Client: The target is the DUF3343 domain-containing protein from Oscillospiraceae.
Target sequence: MNTTAVSMPSVTLAIKAKRMFNEQGFTCTVKRAANVSENGCTHMIVVNGAPEIVIAFLDKYNIAYGKLLGGAMPQ
Starting nanobody, with residues counted straight along the chain: EVQLVESGGGLVQPGGSLRLSCVGSGRSLSTLSLGWYRQAPGQEPEFLARILRDGDAIYADSVKGRFTISRDLAKSTVYLQMDYLKPEDTAVYYCNAHNSRYGIDAWGQGTQVTVSS

Co-folded model of the target and the binder:
Amino acid sequence: MNTTAVSMPSVTLAIKAKRMFNEQGFTCTVKRAANVSENGCTHMIVVNGAPEIVIAFLDKYNIAYGKLLGGAMPQ
Amino acid sequence: EVQLVESGGGLVQPGGSLRLSCVGSGRSLSTLSLGWYRQAPGQEPEFLARILRDGDAIYADSVKGRFTISRDLAKSTVYLQMDYLKPEDTAVYYCNAHNSRYGIDAWGQGTQVTVSS
């Protein structure tokens, strides 16, 4: 099972993403970033899904995000 | 649990079309996110398309405009319509059903698509 972490500009956007992913059957948790990231991101989401799916989801629903932090496609 | 069986692969000439089917059993597909992937020899697996539980679809940029995902919940089937096929589309195509809140990540055994003149 792949997990994907993506930094988020605000807690509001992270919570929106969490709600939308959960509605579609993806487990998504919100975490506070340990430090303010280079892009000012204060939070991250961790999603049980491949990175390509997670990014395509965020793009489709116009949810702004910072950086893709990790993840791999299942084989 | 969930079992998936792909079909519809085969040999097709460039410019042709194929429709892949993936029949699911064990659970209603309405509770699952359903997707298609492919893998050619010597290449990493590639995400193609996914239909979300609410029926919305997401696509990889590489196939937008040529591939269409759809489903028929009454027949427990997800489809991939592939148009304007190119030799680069040659791969084994896999169906996936996912809902991590239920611990579901099911894959079919794949169907070979070969695009060659």
The binding verdicts here, like the structures beneath them, are computed from predicted complexes and not measured.
The first mutant carries one change in the third CDR loop, Asn99→Leu. My supervisor wants it checked: is it predicted to be a better binder than the parent, which for now is the starting nanobody?

Consultant: No, it's predicted to be the poorer binder, and the parent stays. The change swaps a polar amide for a greasy side chain of similar size. Neither version is placed on the target with any confidence, so there are no contacts to explain the drop.

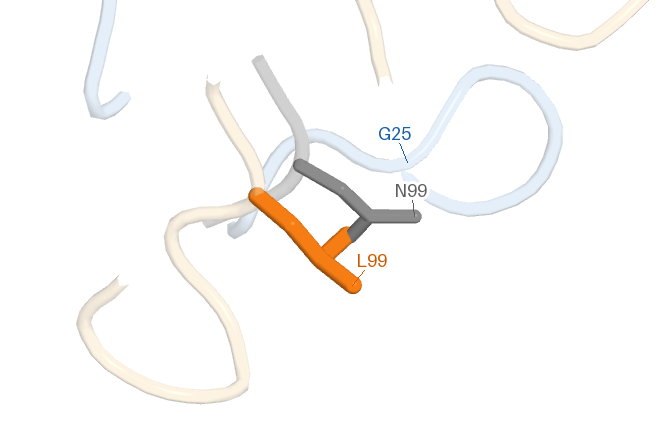
Asn99→Leu in the binder, with the old side chain in gray, the new one in orange and the target's Gly25 in blue. Dashes in these pictures mark polar contacts in a single prediction; a bond that most other predictions lack is treated as absent in the text.

Client: The next mutant makes two changes to the parent: Ser33→Arg in the first CDR loop and Ala57→Gly in the second. Should I prioritize it when choosing which binders to make?

Consultant: No, deprioritize it; predicted binding falls, and the parent is kept. Arg33 brings length and positive charge where there was a small hydroxyl, while Gly57 removes a methyl group and loosens the backbone. The model still can't settle on a pose, so the loss can't be traced to a contact or assigned to either change.

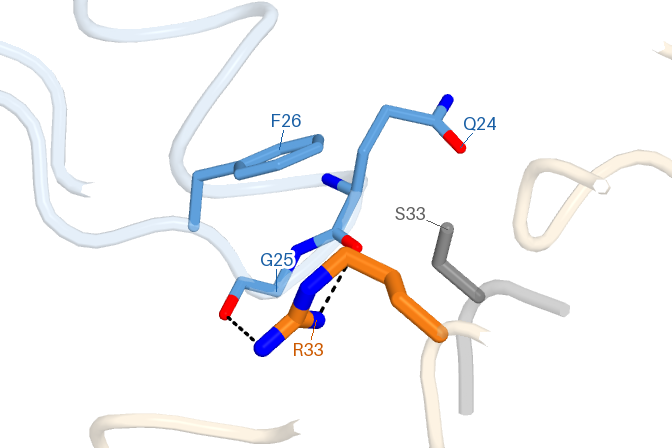
Ser33→Arg in the binder, drawn with the target's Gln24, Gly25 and Phe26.

Client: Is Leu52→Ile, a single change in the second CDR loop, deleterious to binding of the target?

Consultant: Yes, it is predicted to be deleterious, so the parent is unchanged. Leu and Ile are equally greasy and equally large; only the branching moves, closer to the backbone in Ile. Shape may therefore matter here, but without a trustworthy pose for either version that remains a guess.

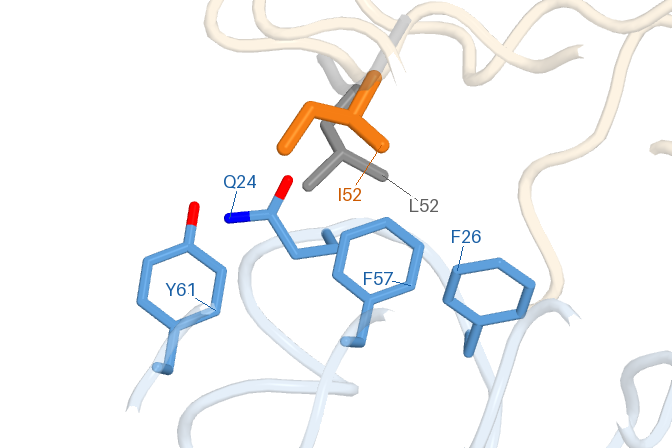
Leu52→Ile in the binder, drawn with the target's Gln24, Phe26, Phe57 and Tyr61.

Client: Another one for my supervisor: with Ser100→Leu in the third CDR loop, is the mutant expected to be a better binder than the parent?

Consultant: No, a poorer one by prediction, and the parent stands. A small side chain that can hydrogen-bond gives way to a larger one that can't. Again neither complex is modelled confidently, so the contacts offer no explanation.

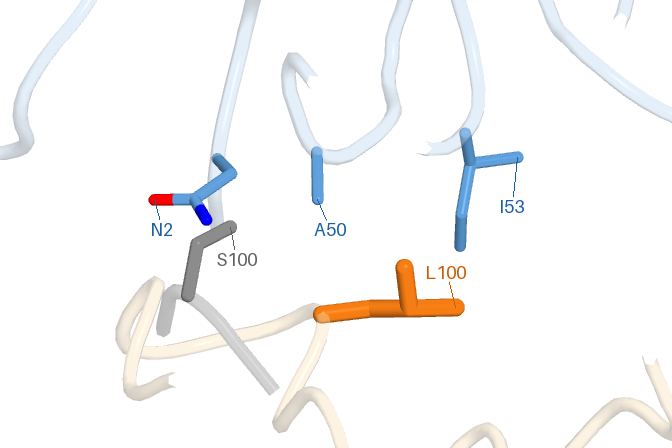
Ser100→Leu, with the old binder laid onto the new pose and the target's Asn2, Ala50 and Ile53 drawn.

Client: Now two changes in the second CDR loop, Arg50→Gln and Arg53→Ile. Should this mutant be prioritized?

Consultant: Yes, prioritize it; predicted binding rises, and this mutant becomes the parent. The arginines had no dependable placement on the target. Now Gln50 lightly touches the target's Phe26 and Ile53, while the binder's own Ile53 lies against the target's Gln24 and its backbone hydrogen-bonds to that residue. A likely reason is that two positive charges no longer have to give up water to sit at the interface. The changes came together, so neither can claim the gain.

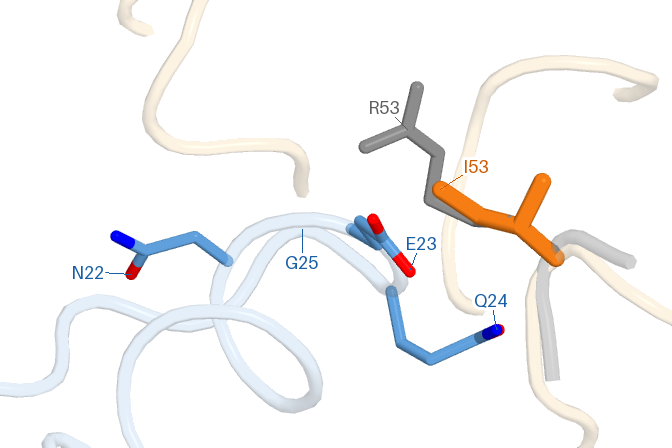
Arg53→Ile in the binder, drawn with the target's Asn22, Glu23, Gln24 and Gly25.

Client: From that parent, is the pair Gln50→Leu and Tyr102→Leu, the second of them in the third CDR loop, deleterious?

Consultant: No; it is predicted to be advantageous, and this mutant is the new parent. Gln50 made only light contact, whereas Leu50 packs against the target's Phe26, a greasy side chain meeting an aromatic one, which plausibly helps. Residue 102 has no steady contact before or after. Elsewhere, the side chain of Ser33 gains a hydrogen bond to the backbone of the target's Gln24, and that of Arg101 gains one to the backbone of Asn22. His98 loses its bond to the backbone of Gly25. The two changes aren't separated.

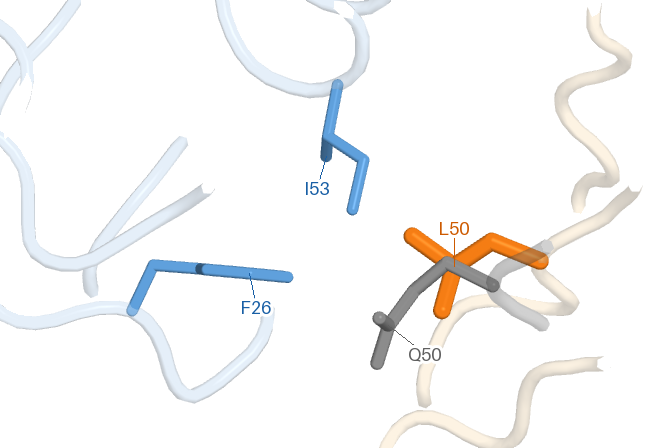
Gln50→Leu in the binder, drawn with the target's Phe26 and Ile53.

Client: My supervisor asks about Ser33→Thr with Ile53→Arg: a better predicted binder than the parent?

Consultant: No, a far poorer one by prediction, so the parent is retained. Thr33 keeps what Ser33 had: a side-chain hydrogen bond to the backbone of the target's Gln24 and packing on Phe26. Arg53 keeps Ile53's backbone bond to Gln24 and its packing there, and even adds a side-chain bond to the backbone of Glu23. However, the neighbouring Asp54 loses its backbone bond to Gln24 and its packing on it. The cost of burying a charge may outweigh the extra bond, though the pair was tested only together.

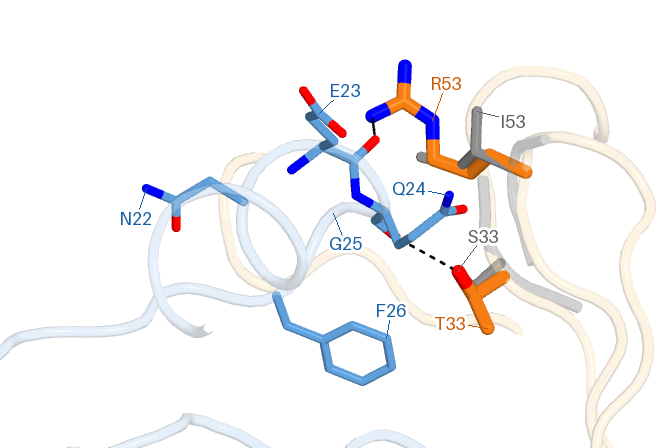
Ser33→Thr and Ile53→Arg in the binder, drawn with the target's Asn22, Glu23, Gln24, Gly25 and Phe26.

Client: Should I prioritize Ser33→Arg again, this time on the current parent and alongside Ile104→Val in the third CDR loop?

Consultant: No, deprioritize it; binding is predicted to fall, and the parent doesn't change. Arg33 still packs on the target's Phe26 but loses Ser33's hydrogen bond to the backbone of Gln24. Residue 104 has no steady contact either way. Around them, Phe47 leaves the target's Glu52, His98 leaves Phe26, and Arg101 loses its bond to the backbone of Asn22. New contacts from Leu52 to Phe26 and from Asp54 to Tyr61 don't make up for this in the ranking. Arg is much bulkier than Ser, which may be what shifts the neighbours.

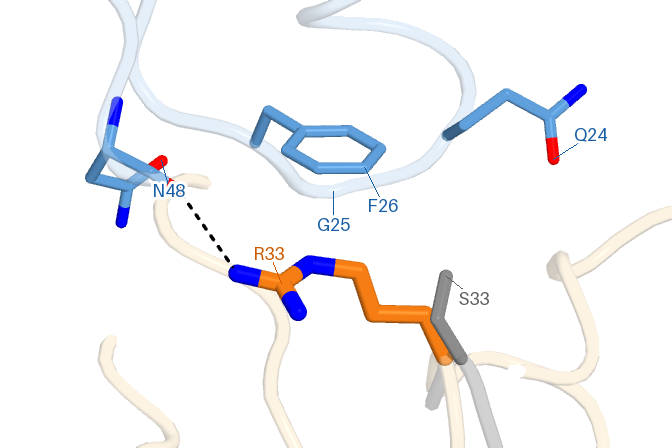
Ser33→Arg in the binder, drawn with the target's Gln24, Gly25, Phe26 and Asn48.

Client: Is Ser33→Trp, paired with Asp56→Asn in the second CDR loop, deleterious?

Consultant: Yes, deleterious by prediction; the parent remains. Asn56 does just what Asp56 did, packing on the target's Lys60 and hydrogen-bonding to Tyr61. Trp33 packs on Phe26 but has lost the bond to the backbone of Gln24. Meanwhile Leu50 and His98 both come off Phe26, and Ser100 loses its side-chain bond to the backbone of Gly25. Two aromatic rings can pack well, but a side chain as large as Trp probably takes space its neighbours were using.

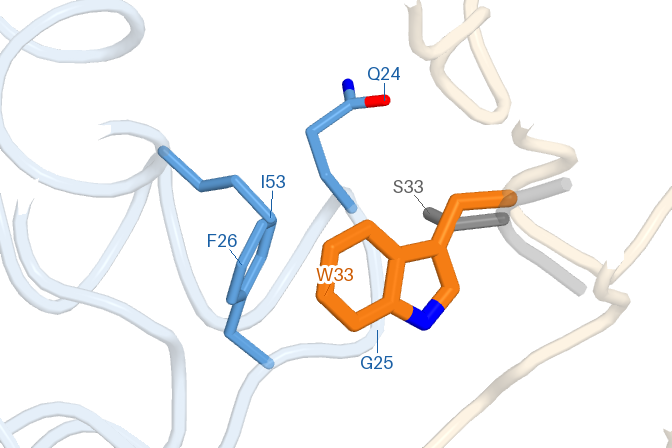
Ser33→Trp in the binder, drawn with the target's Gln24, Gly25, Phe26 and Ile53.

Client: Next for my supervisor, two changes in the second CDR loop: Ile53→Leu and Ile58→Thr. Is this mutant the better predicted binder?

Consultant: No, it's predicted to be far poorer, and the parent holds. In the parent, Ile53 lies on the target's Gln24, and Ile58 packs on Phe57 and the chain of Lys60. With both changed, the confident pose disappears. Thr58 is smaller and more polar than Ile, so it should fill a greasy contact less well, but the pair doesn't show which change does the damage.

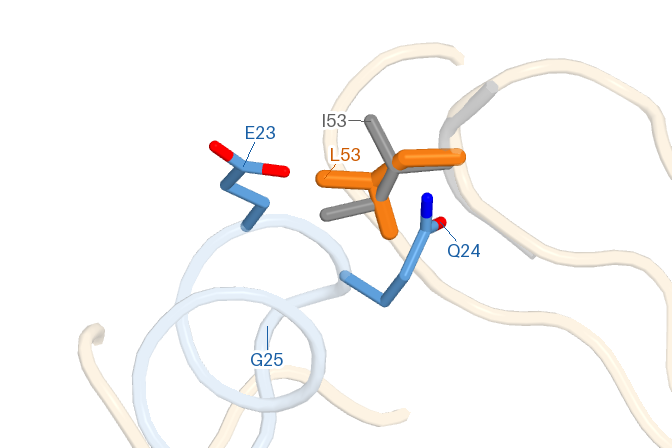
Ile53→Leu in the binder, drawn with the target's Glu23, Gln24 and Gly25.

Client: Should Ile53→Leu be prioritized with a different partner, Ser100→Ala?

Consultant: No, deprioritize it; predicted binding falls a long way, and the parent is kept. Leu53 reproduces Ile53's contacts with the target's Gln24. Ser100 had a backbone-to-backbone bond with Gly25, plus side-chain bonds to the backbones of Gly25 and Thr27 and to Thr27's side chain. Ala100 keeps only the first, since a methyl group can't hydrogen-bond. Ser33 also loses its contacts with Gln24 and Phe26. The missing hydroxyl is a plausible part of the fall, but not a proven cause.

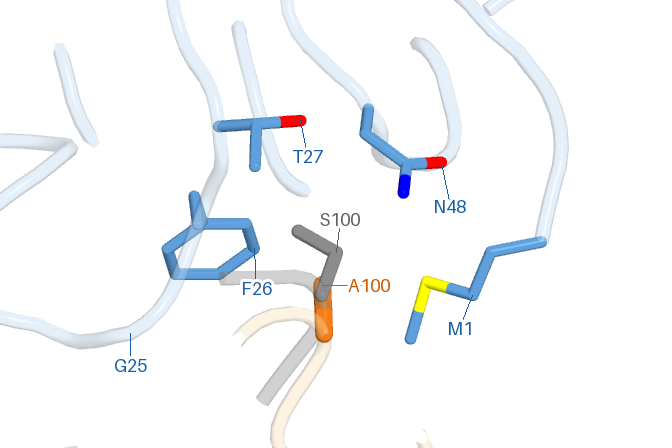
Ser100→Ala in the binder, drawn with the target's Met1, Gly25, Phe26, Thr27 and Asn48.

Client: Is Ile58→Val, on its own, deleterious?

Consultant: Yes, it is predicted to be deleterious, and the parent stays in place. Ile58 packs on the target's Phe57 and Lys60; Val58 rests on Ala56 instead. Val is just as greasy but one carbon smaller, so it probably fills the space less completely. As the only change, it does account for this drop.

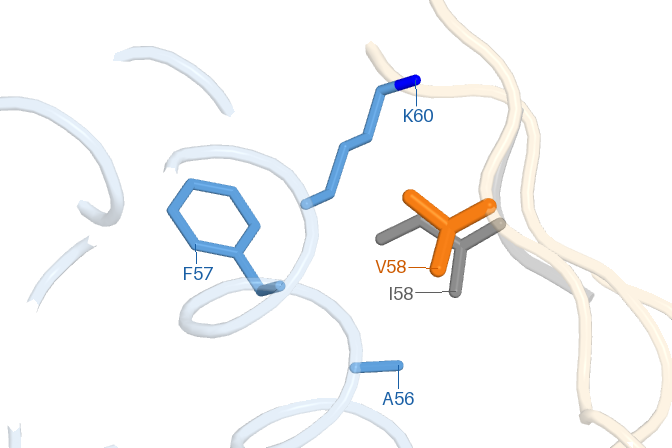
Ile58→Val in the binder, drawn with the target's Ala56, Phe57 and Lys60.

Client: My supervisor's next query is another single change in the second CDR loop, Asp54→Asn. Better than the parent?

Consultant: Yes, it's the better binder by prediction, and it becomes the parent. Asp54 bonds to the target's Gln24 through both backbone and side chain. Asn54 keeps the backbone bond and the packing on Gln24, while its side chain bonds to Tyr61 instead. Asn is nearly the same shape without the negative charge, so it may be cheaper to bury while staying polar. The gain belongs to this change alone.

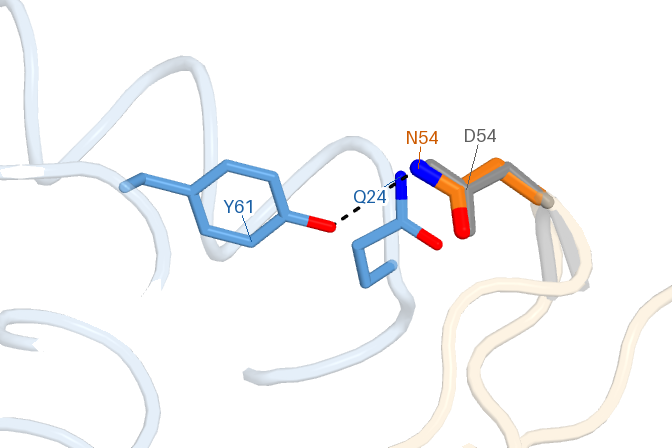
Asp54→Asn in the binder, drawn with the target's Gln24 and Tyr61.

Client: On that new parent, should I prioritize Ile53→Trp with Ser100→Ala?

Consultant: No, deprioritize it; binding is predicted to fall, and the parent is unchanged. Trp53 actually gains contacts: it keeps the backbone bond to the target's Gln24, adds a side-chain bond to that residue's backbone, and packs on Gly25 too. Against that, Ala100 loses all of Ser100's hydrogen bonds and only grazes Gly25 and Asn48. Ser33 loses its contacts with Gln24 and Phe26, and Leu50 comes off Phe26. Trp's bulk may be disturbing the neighbours, though Ala100 could contribute as well.

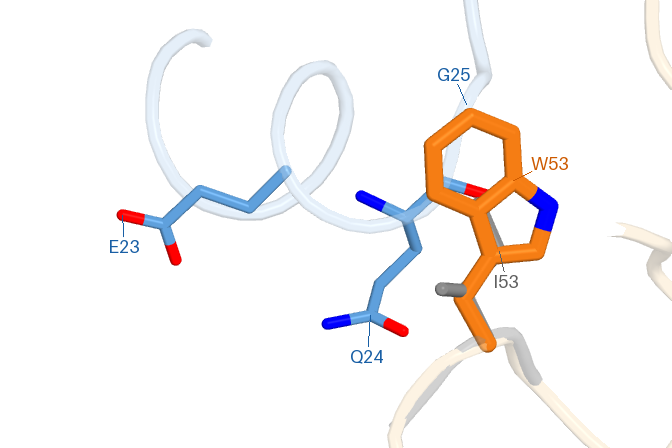
Ile53→Trp in the binder, drawn with the target's Glu23, Gln24 and Gly25.

Client: Is Leu50→Val together with Ser100→Arg deleterious?

Consultant: Yes, deleterious by prediction, so the parent stays. Leu50 packs on the target's Phe26, while the shorter Val50 has no steady contact. Arg100 keeps the backbone-to-backbone bond with Gly25 and the packing on Asn48, but not the side-chain bonds to Gly25 and Thr27. Ser33 also leaves Phe26, and the binder's Asp61 now sits near the target's Glu52, two like charges. Val probably falls short of Phe26, but the shares of blame can't be divided.

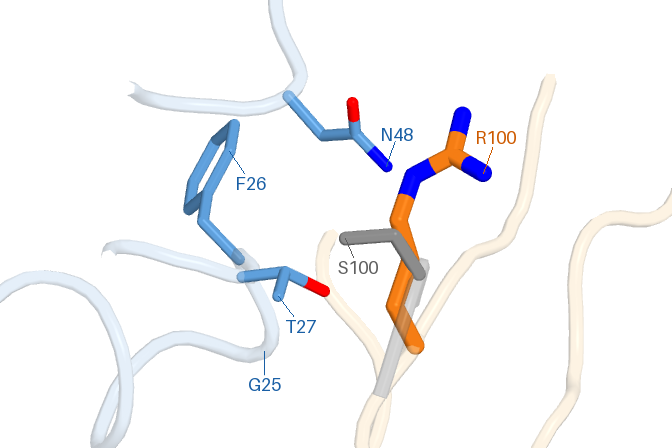
Ser100→Arg in the binder, from the mutant that also has Leu50→Val, drawn with the target's Gly25, Phe26, Thr27 and Asn48.

Client: For my supervisor again: is Ile53→Val with Ser100→Arg a better predicted binder than the parent?

Consultant: No, far poorer by prediction, and the parent remains. Val53 holds the same contacts with the target's Gln24 as Ile53. Arg100 again lacks Ser100's side-chain bonds to Gly25 and Thr27. Ser33 comes off Phe26, and Arg101 loses its bond to the backbone of Asn22 and its packing on Gly25. A large charged side chain seems a poor replacement for a small hydroxyl, yet the contacts don't fully explain so large a drop.

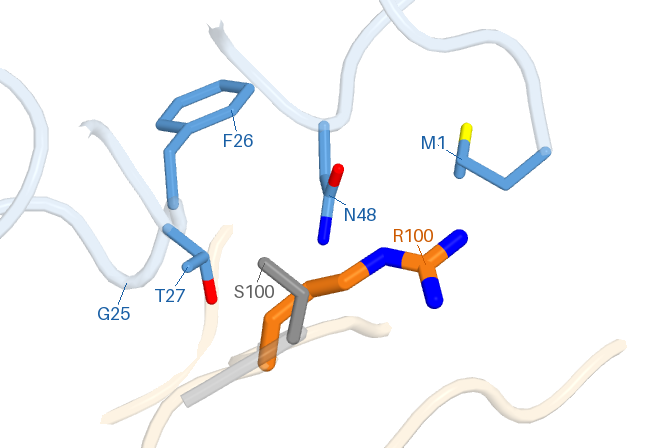
Ser100→Arg in the binder, from the mutant that also has Ile53→Val, drawn with the target's Met1, Gly25, Phe26, Thr27 and Asn48.

Client: Should I prioritize Asn54→Leu with Ile58→Ala?

Consultant: No, deprioritize it; predicted binding drops sharply, and the parent is kept. Asn54 bonds to the target's Gln24 and Tyr61, and Ile58 packs on Ala56, Phe57 and Lys60. With both changed, no confident pose is left. Leu54 can't make a side-chain hydrogen bond and Ala58 is much smaller, so either could hurt; the pair doesn't say which.

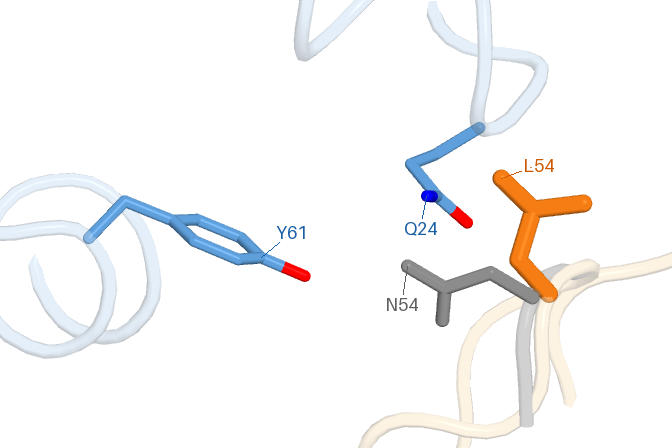
Asn54→Leu in the binder, drawn with the target's Gln24 and Tyr61.

Client: Which design is best overall, and how does it differ from the start?

Consultant: It is the Asp54→Asn mutant, which also carries Arg50→Leu, Arg53→Ile and Tyr102→Leu relative to the start. It is predicted to bind far better than the starting nanobody, and its modelled pose is confident.
Best design: EVQLVESGGGLVQPGGSLRLSCVGSGRSLSTLSLGWYRQAPGQEPEFLALILINGDAIYADSVKGRFTISRDLAKSTVYLQMDYLKPEDTAVYYCNAHNSRLGIDAWGQGTQVTVSS

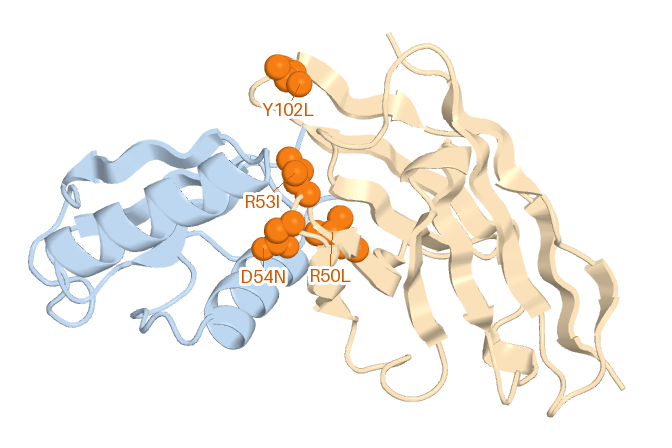
The whole final complex, with the target in pale blue, the binder in pale orange and the side chains that differ from the start as orange spheres.

Client: So what does this target want from a binder?

Consultant: The predictions favor a greasy second CDR loop with a few polar contacts, flanked by small hydroxyls. At 50, Leu suits the target's Phe26; Val loses that contact. At 53, Ile is favored against Gln24: Arg, Leu, Val and Trp all rank lower, though always alongside another change. At 58, keep Ile against Phe57 and Lys60, since even Val alone costs binding. At 54, use a neutral, polar Asn, which reaches Gln24 and Tyr61.

Ser33 and Ser100 are best left small and able to hydrogen-bond to the target's backbone, at Gln24 for the first and at Gly25 and Thr27 for the second. Larger replacements at either rank lower, as does Ala at 100, but on this pose they were always tested in pairs. Arg101 reaches the backbone of Asn22 and is worth keeping, though it was never varied.

What to avoid is charge at 53, bulk at 33 and 100, and trimming at 50 and 58. Keeping the old contacts is no guarantee either: Leu53 and Val53 both did so in mutants that ranked far lower.